A surface that mixes exposed hydrocarbon with charged side chains and open backbone poses a double problem: a binder must cover the nonpolar patches without leaving polar groups buried and unpaired. The site considered here, on a thioredoxin-like fold domain-containing protein from Candidatus Pelagibacteraceae, was such a surface, and the binder was an antibody Fv. All structures and outcomes came from computational prediction, and none from an experiment.

Target sequence: MKTILLLFLLNNKTIAIELNSHTIGRENSAISIEIFSSFTCPYCAKLHLNILPDLIKKYTDTGRAKITLKDFPLDLAALNASKIEKCIPVKNKLKFHDTIYLQQSEWASGSSIEEINQKLKKISSDLGISNEIFNSCLNDPKNEEFVLQTRIEAQKKFNINATPTIVINNKNITEIIQSLLFLNI

Starting heavy and light chains, each numbered sequentially: VH: EVQLVQSGAEVKEPGSSVKVSCKASGGTLDEYYTSWVRQAPGQGLEWMGVIIPFFDDENYAQKFQGRVTITADESTTTVYMELSSLRSDDTALYYCARRSMFGTRGGPPGSAFEPWGQGTLVTVSS VL: AIRMTQSPSSLSASVGDRVTITCRASQSIFLFLNWYQQKPGKAPKVLIYGASNLASGVPSRFSGSGSGTDFTLTISRLQPEDFATYYCQQIFFYSGSFGGGTKVEIK

In the starting model, light-chain phenylalanines gathered around target Pro42 and Tyr43. Both chains approached target Leu74, while heavy Phe55 lay against target Arg151 and heavy Asp57 formed a salt bridge with it. Each trial was compared with its parent, the best design up to that point.

The first trial was light Ser28Lys/Phe92Leu. The Ser28 backbone had hydrogen-bonded to target Tyr43, and Phe92 had rested on target Pro42 and Tyr43. Computed binding went down sharply, and no reliable pose emerged. Leucine may have matched those two rings less well than a flat aromatic face, although the lysine could also have been responsible.

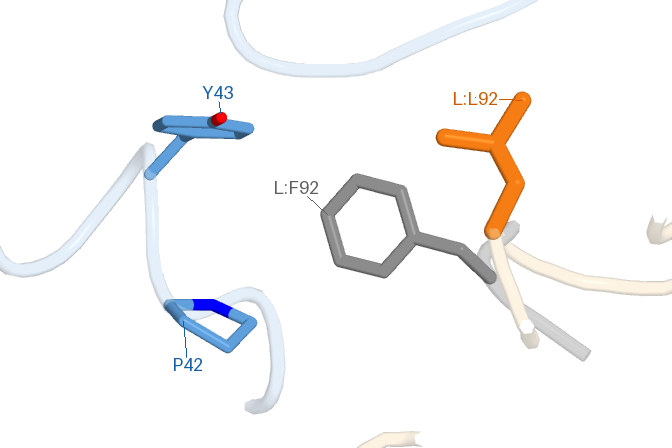
Light Phe92Leu overlaid on the parent's pose near target Pro42 and Tyr43, with the old side chain gray, the new one orange and target residues blue. The close-ups each come from a single predicted structure, whose polar contacts are dashed; the description keeps to bonds found in a majority of the models.

The second trial joined heavy Phe54Leu to light Phe30Lys/Tyr94Asp. Phe54 had touched target Leu76, Leu79 and Leu148, and Phe30 had covered target Pro42, Tyr43 and Lys46. Tyr94 had met target Leu74 and hydrogen-bonded to target Arg151. The predicted loss was large. The variant could not be placed with confidence, but putting two charges against largely nonpolar patches was plausibly costly.

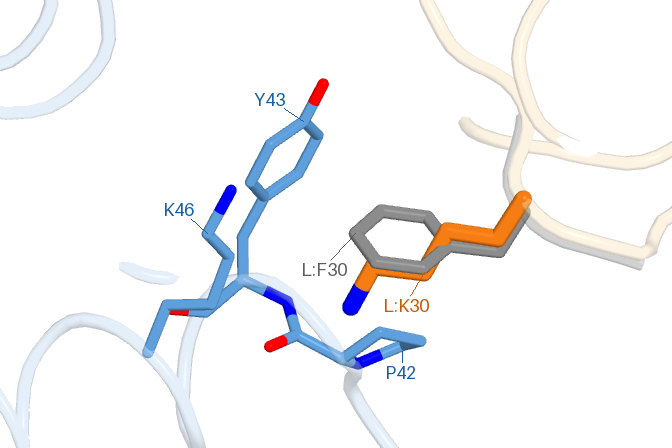
Light Phe30Lys overlaid on the parent's pose, beside target Pro42, Tyr43 and Lys46.

In the third trial, light Phe30Tyr/Phe93Arg, the ring over target Pro42 gained a hydroxyl, and the ring against target Leu74, Ala162 and Thr163 became a cation. The calculation strongly disfavored the pair and gave no dependable geometry. Burying arginine seemed the greater chemical difficulty, though the tyrosine was not tested separately.

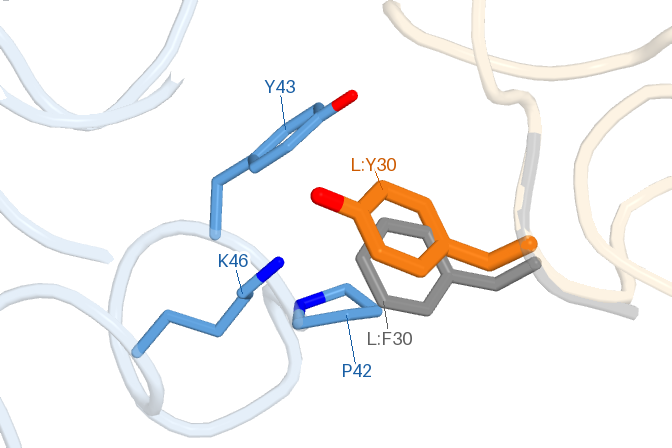
Light Phe30Tyr overlaid on the parent's pose, beside target Pro42, Tyr43 and Lys46.

The fourth trial changed the same two rings through light Phe30Arg/Phe93Gln and added heavy Phe102Tyr, at a residue touching target Ile113. The modelled interaction became much weaker, with no trustworthy pose. All three mutations made hydrophobic contacts more polar, which probably raised the cost of removing water.

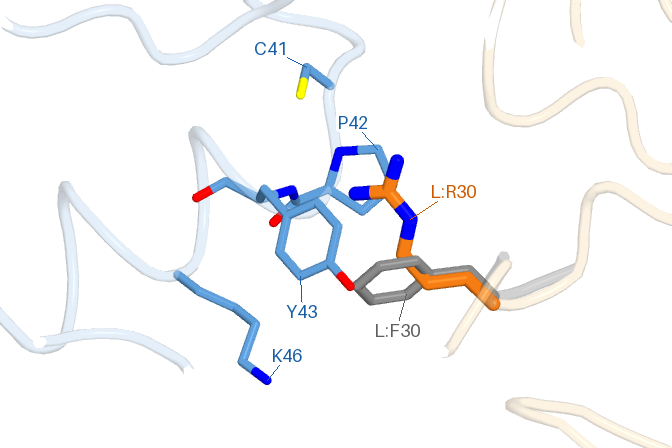
Light Phe30Arg overlaid on the parent's pose, beside target Cys41, Pro42, Tyr43 and Lys46.

The fifth trial paired heavy Pro108Glu with light Phe30Leu. The proline had only grazed target Thr40 and Ala108, while Phe30 had lain on the target's Pro42 patch. The combination was predicted to be severely damaging, and its contacts could not be assigned. Proline may have shaped the heavy CDR3 loop, or leucine may have been a poor substitute for the ring.

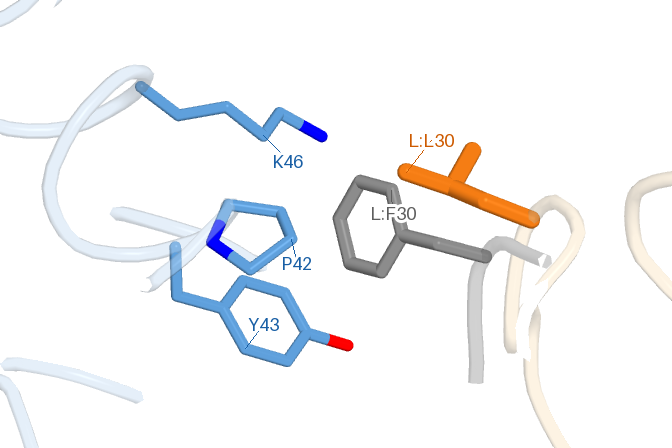
Light Phe30Leu overlaid on the parent's pose, beside target Pro42, Tyr43 and Lys46.

The sixth trial, heavy Phe54Tyr/Gly103Ser, altered the ring among the three target leucines and a glycine that brushed target Gly110 and Ile116. Computed binding went up, and this variant became the parent. Tyr54 kept the leucine contacts and hydrogen-bonded to target Glu144, while Ser103 bonded to the backbone of target Ala108. New backbone hydrogen bonds also joined heavy Phe102 to target Ala77 and heavy Gly107 to target Gly110. Both hydroxyls had found partners without sacrificing packing, a likely source of the shared gain.

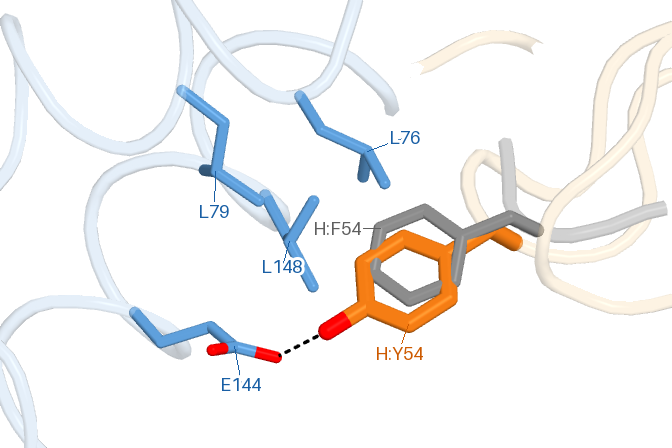
Heavy Phe54Tyr among target Leu76, Leu79, Glu144 and Leu148.

The seventh trial, light Ser28Trp/Phe30Trp, enlarged two residues that contacted target Tyr43. The result was a predicted loss. Trp28 retained the backbone hydrogen bond, and Trp30 still covered target Pro42 and Tyr43 but no longer Lys46. Farther away, heavy Phe102 lost its bond to target Ala77 and its contacts with target Ser111 and Ile116, suggesting that the added bulk had shifted the fit.

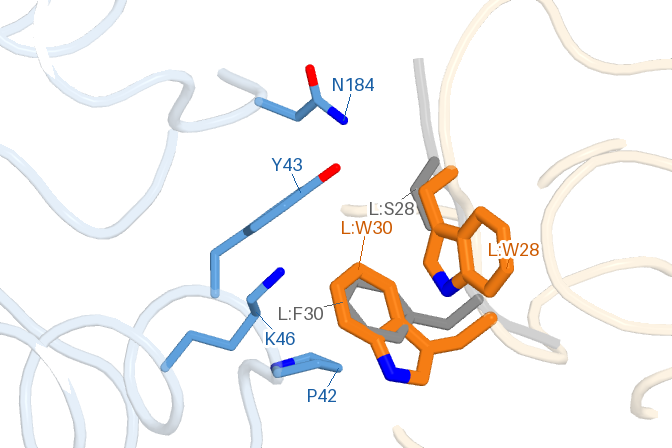
Light Ser28Trp/Phe30Trp with target Pro42, Tyr43, Lys46 and Asn184.

The eighth trial was heavy Tyr54Ala/Gly106Gln. Tyr54 had engaged the target's leucine cluster and Glu144, whereas Gly106 had scarcely reached target Ala108 and Gly110. Computed binding fell steeply. The antibody adopted a different pose, in which neither new residue held a steady contact. Loss of the ring, crowding at the glycine position, or both could have displaced it.

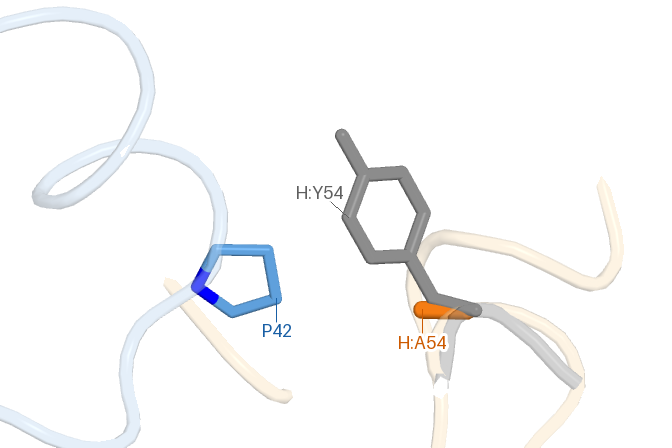
Heavy Tyr54Ala with target Pro42, the parent overlaid on the variant's pose.

The ninth trial combined heavy Gly107Leu with light Gln27Arg. Gly107 had shared a backbone hydrogen bond with target Gly110, and Gln27 had lightly touched target Tyr43. This variant was heavily disfavored by the calculation. With no credible pose the cause remained open, although a branched hydrophobic side chain might have disturbed the heavy-chain loop.

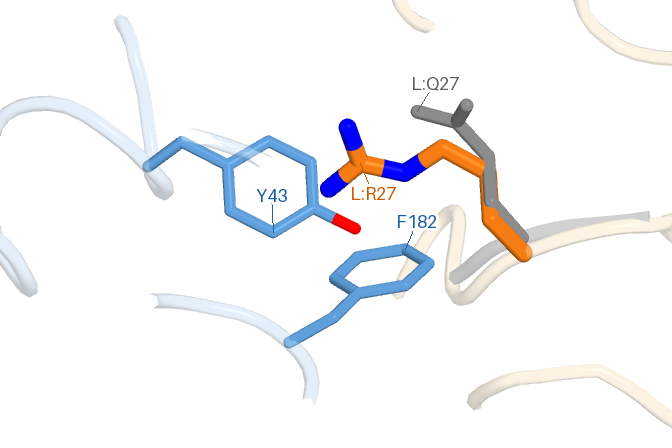
Light Gln27Arg overlaid on the parent's pose, near target Tyr43 and Phe182.

The tenth trial made heavy Arg105Gly and light Tyr94Phe. Arg105 had stretched across target Thr40, Gln104, Ser105 and Ala108, hydrogen-bonding to that glutamine, and Tyr94 had leaned on target Leu74. The modelled interaction got weaker. Phe94 contacted target Leu74 and Arg151, but Gly105 merely skimmed target Asp75, and heavy Gly107 lost its backbone bond. Removal of the arginine's broad contact was the likelier cause.

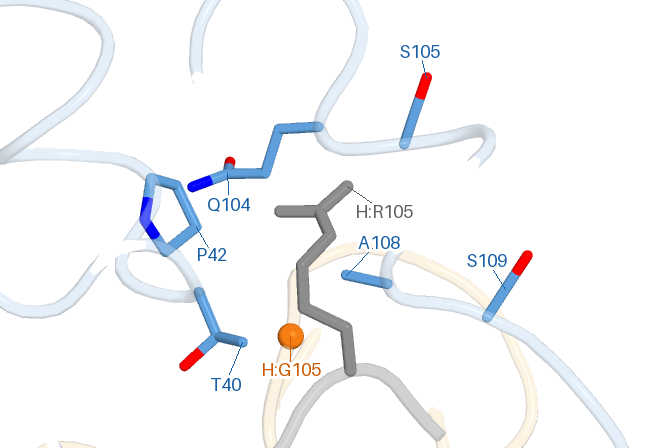
Heavy Arg105Gly with target Thr40, Pro42, Gln104, Ser105 and Ala108.

The eleventh trial was heavy Phe102Leu/Gly107Asp. Phe102 had lain along target Gly110 through Ile113 and against Ile116, while Gly107 had bonded to the target Gly110 backbone. The calculation favored the pair, and both mutations were carried forward. Leu102 kept the backbone bond to target Ala77 and all the packing except that on Gly110. Asp107 lost the glycine's bond and only grazed target Ser109. These contacts did not explain the gain.

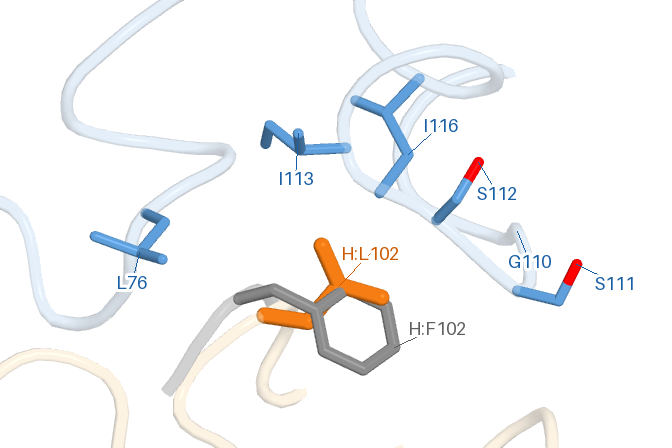
Heavy Phe102Leu with target Leu76, Gly110 through Ile113, and Ile116.

The twelfth trial brought together heavy Asp56Glu/Thr104Gln and light Tyr94Ile. Asp56 had lacked a steady partner, Thr104 had hydrogen-bonded to target Thr40 and Asp75, and Tyr94 had touched target Leu74 and bonded to target Arg151. The set was predicted to be advantageous and became the parent. Glu56 reached target Ile152, heavy Gln104 kept only a backbone bond to target Asp75, and Ile94 fitted against target Leu74 and Asn161. Heavy Asp57 now also packed against target Arg151, and heavy Asp107 restored the backbone bond to target Gly110. Better overall fit may have outweighed the lost side-chain hydrogen bonds.

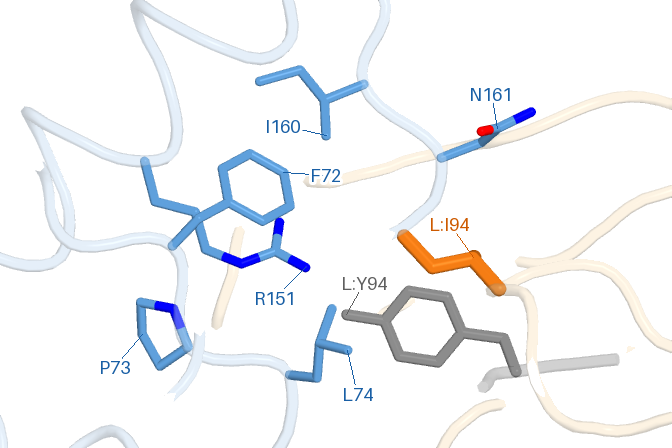
Light Tyr94Ile with target Phe72, Pro73, Leu74, Arg151, Ile160 and Asn161.

The thirteenth trial coupled heavy Asp57Asn with light Phe32Thr. Asp57 had formed the salt bridge with target Arg151 and touched target Gln155, and Phe32 had rested on target Pro42. A large predicted loss followed. Asn57 made just a hydrogen bond to the arginine, Thr32 had no lasting contact, and heavy Asp107 lost its backbone bond. The missing charge pair and the missing ring were both plausible causes.

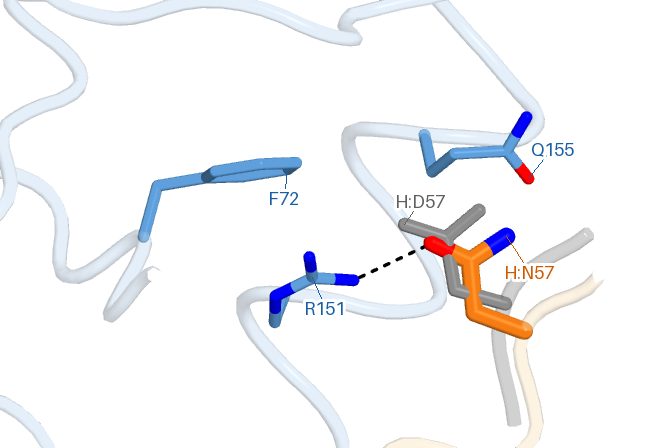
Heavy Asp57Asn with target Phe72, Arg151 and Gln155.

The fourteenth trial was heavy Ser103Gly/Gln104Leu. The serine had bonded to the backbone of target Ala108, and the glutamine's backbone to target Asp75. Computed binding went down. Leu104 kept its backbone bond and added contact with target Leu74, but Gly103 lost the serine's bond, and heavy Arg105 left target Pro42. The loop may have been less firmly held without the hydroxyl.

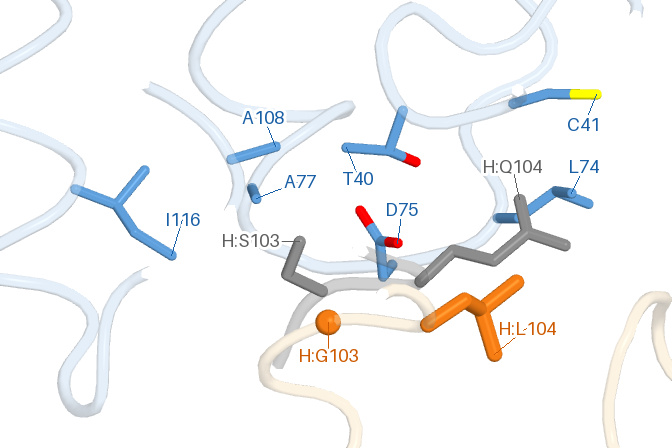
Heavy Ser103Gly/Gln104Leu with target Thr40, Leu74, Asp75 and Ala108.

The best design was therefore that of the twelfth trial, a large predicted gain over the start. It carried heavy Phe54Tyr/Asp56Glu/Phe102Leu/Gly103Ser/Thr104Gln/Gly107Asp and light Tyr94Ile.

Final sequences: VH: EVQLVQSGAEVKEPGSSVKVSCKASGGTLDEYYTSWVRQAPGQGLEWMGVIIPYFEDENYAQKFQGRVTITADESTTTVYMELSSLRSDDTALYYCARRSMLSQRGDPPGSAFEPWGQGTLVTVSS VL: AIRMTQSPSSLSASVGDRVTITCRASQSIFLFLNWYQQKPGKAPKVLIYGASNLASGVPSRFSGSGSGTDFTLTISRLQPEDFATYYCQQIFFISGSFGGGTKVEIK

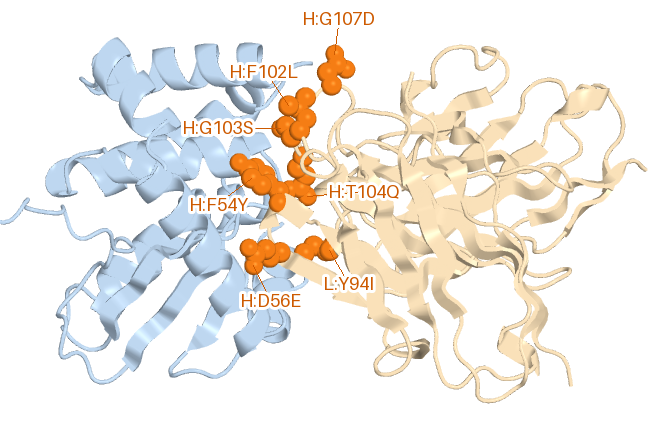
The final complex, with the target pale blue, the binder pale orange and side chains that differ from the start as orange spheres.

Because mutations always came in groups, the preferences of single positions remained inferences. The predictions favored phenylalanines at light 30, 32 and 92 around target Pro42 and Tyr43, another at light 93, and a hydrophobic residue at light 94 against target Leu74. In the heavy chain they favored tyrosine at 54, spanning the target's leucines and Glu144, and a carboxylate at 57 facing target Arg151. Heavy Tyr33, Phe55 and Met101 also carried contacts but were never varied. The preferred heavy CDR3 combined backbone hydrogen bonds with leucine at 102, a small hydroxyl at 103 and a long arginine at 105. The calculation disfavored designs that put charges in place of the light-chain rings, shrank or enlarged the rings around target Pro42, neutralized the salt bridge, or cut back heavy 54, 103 or 105.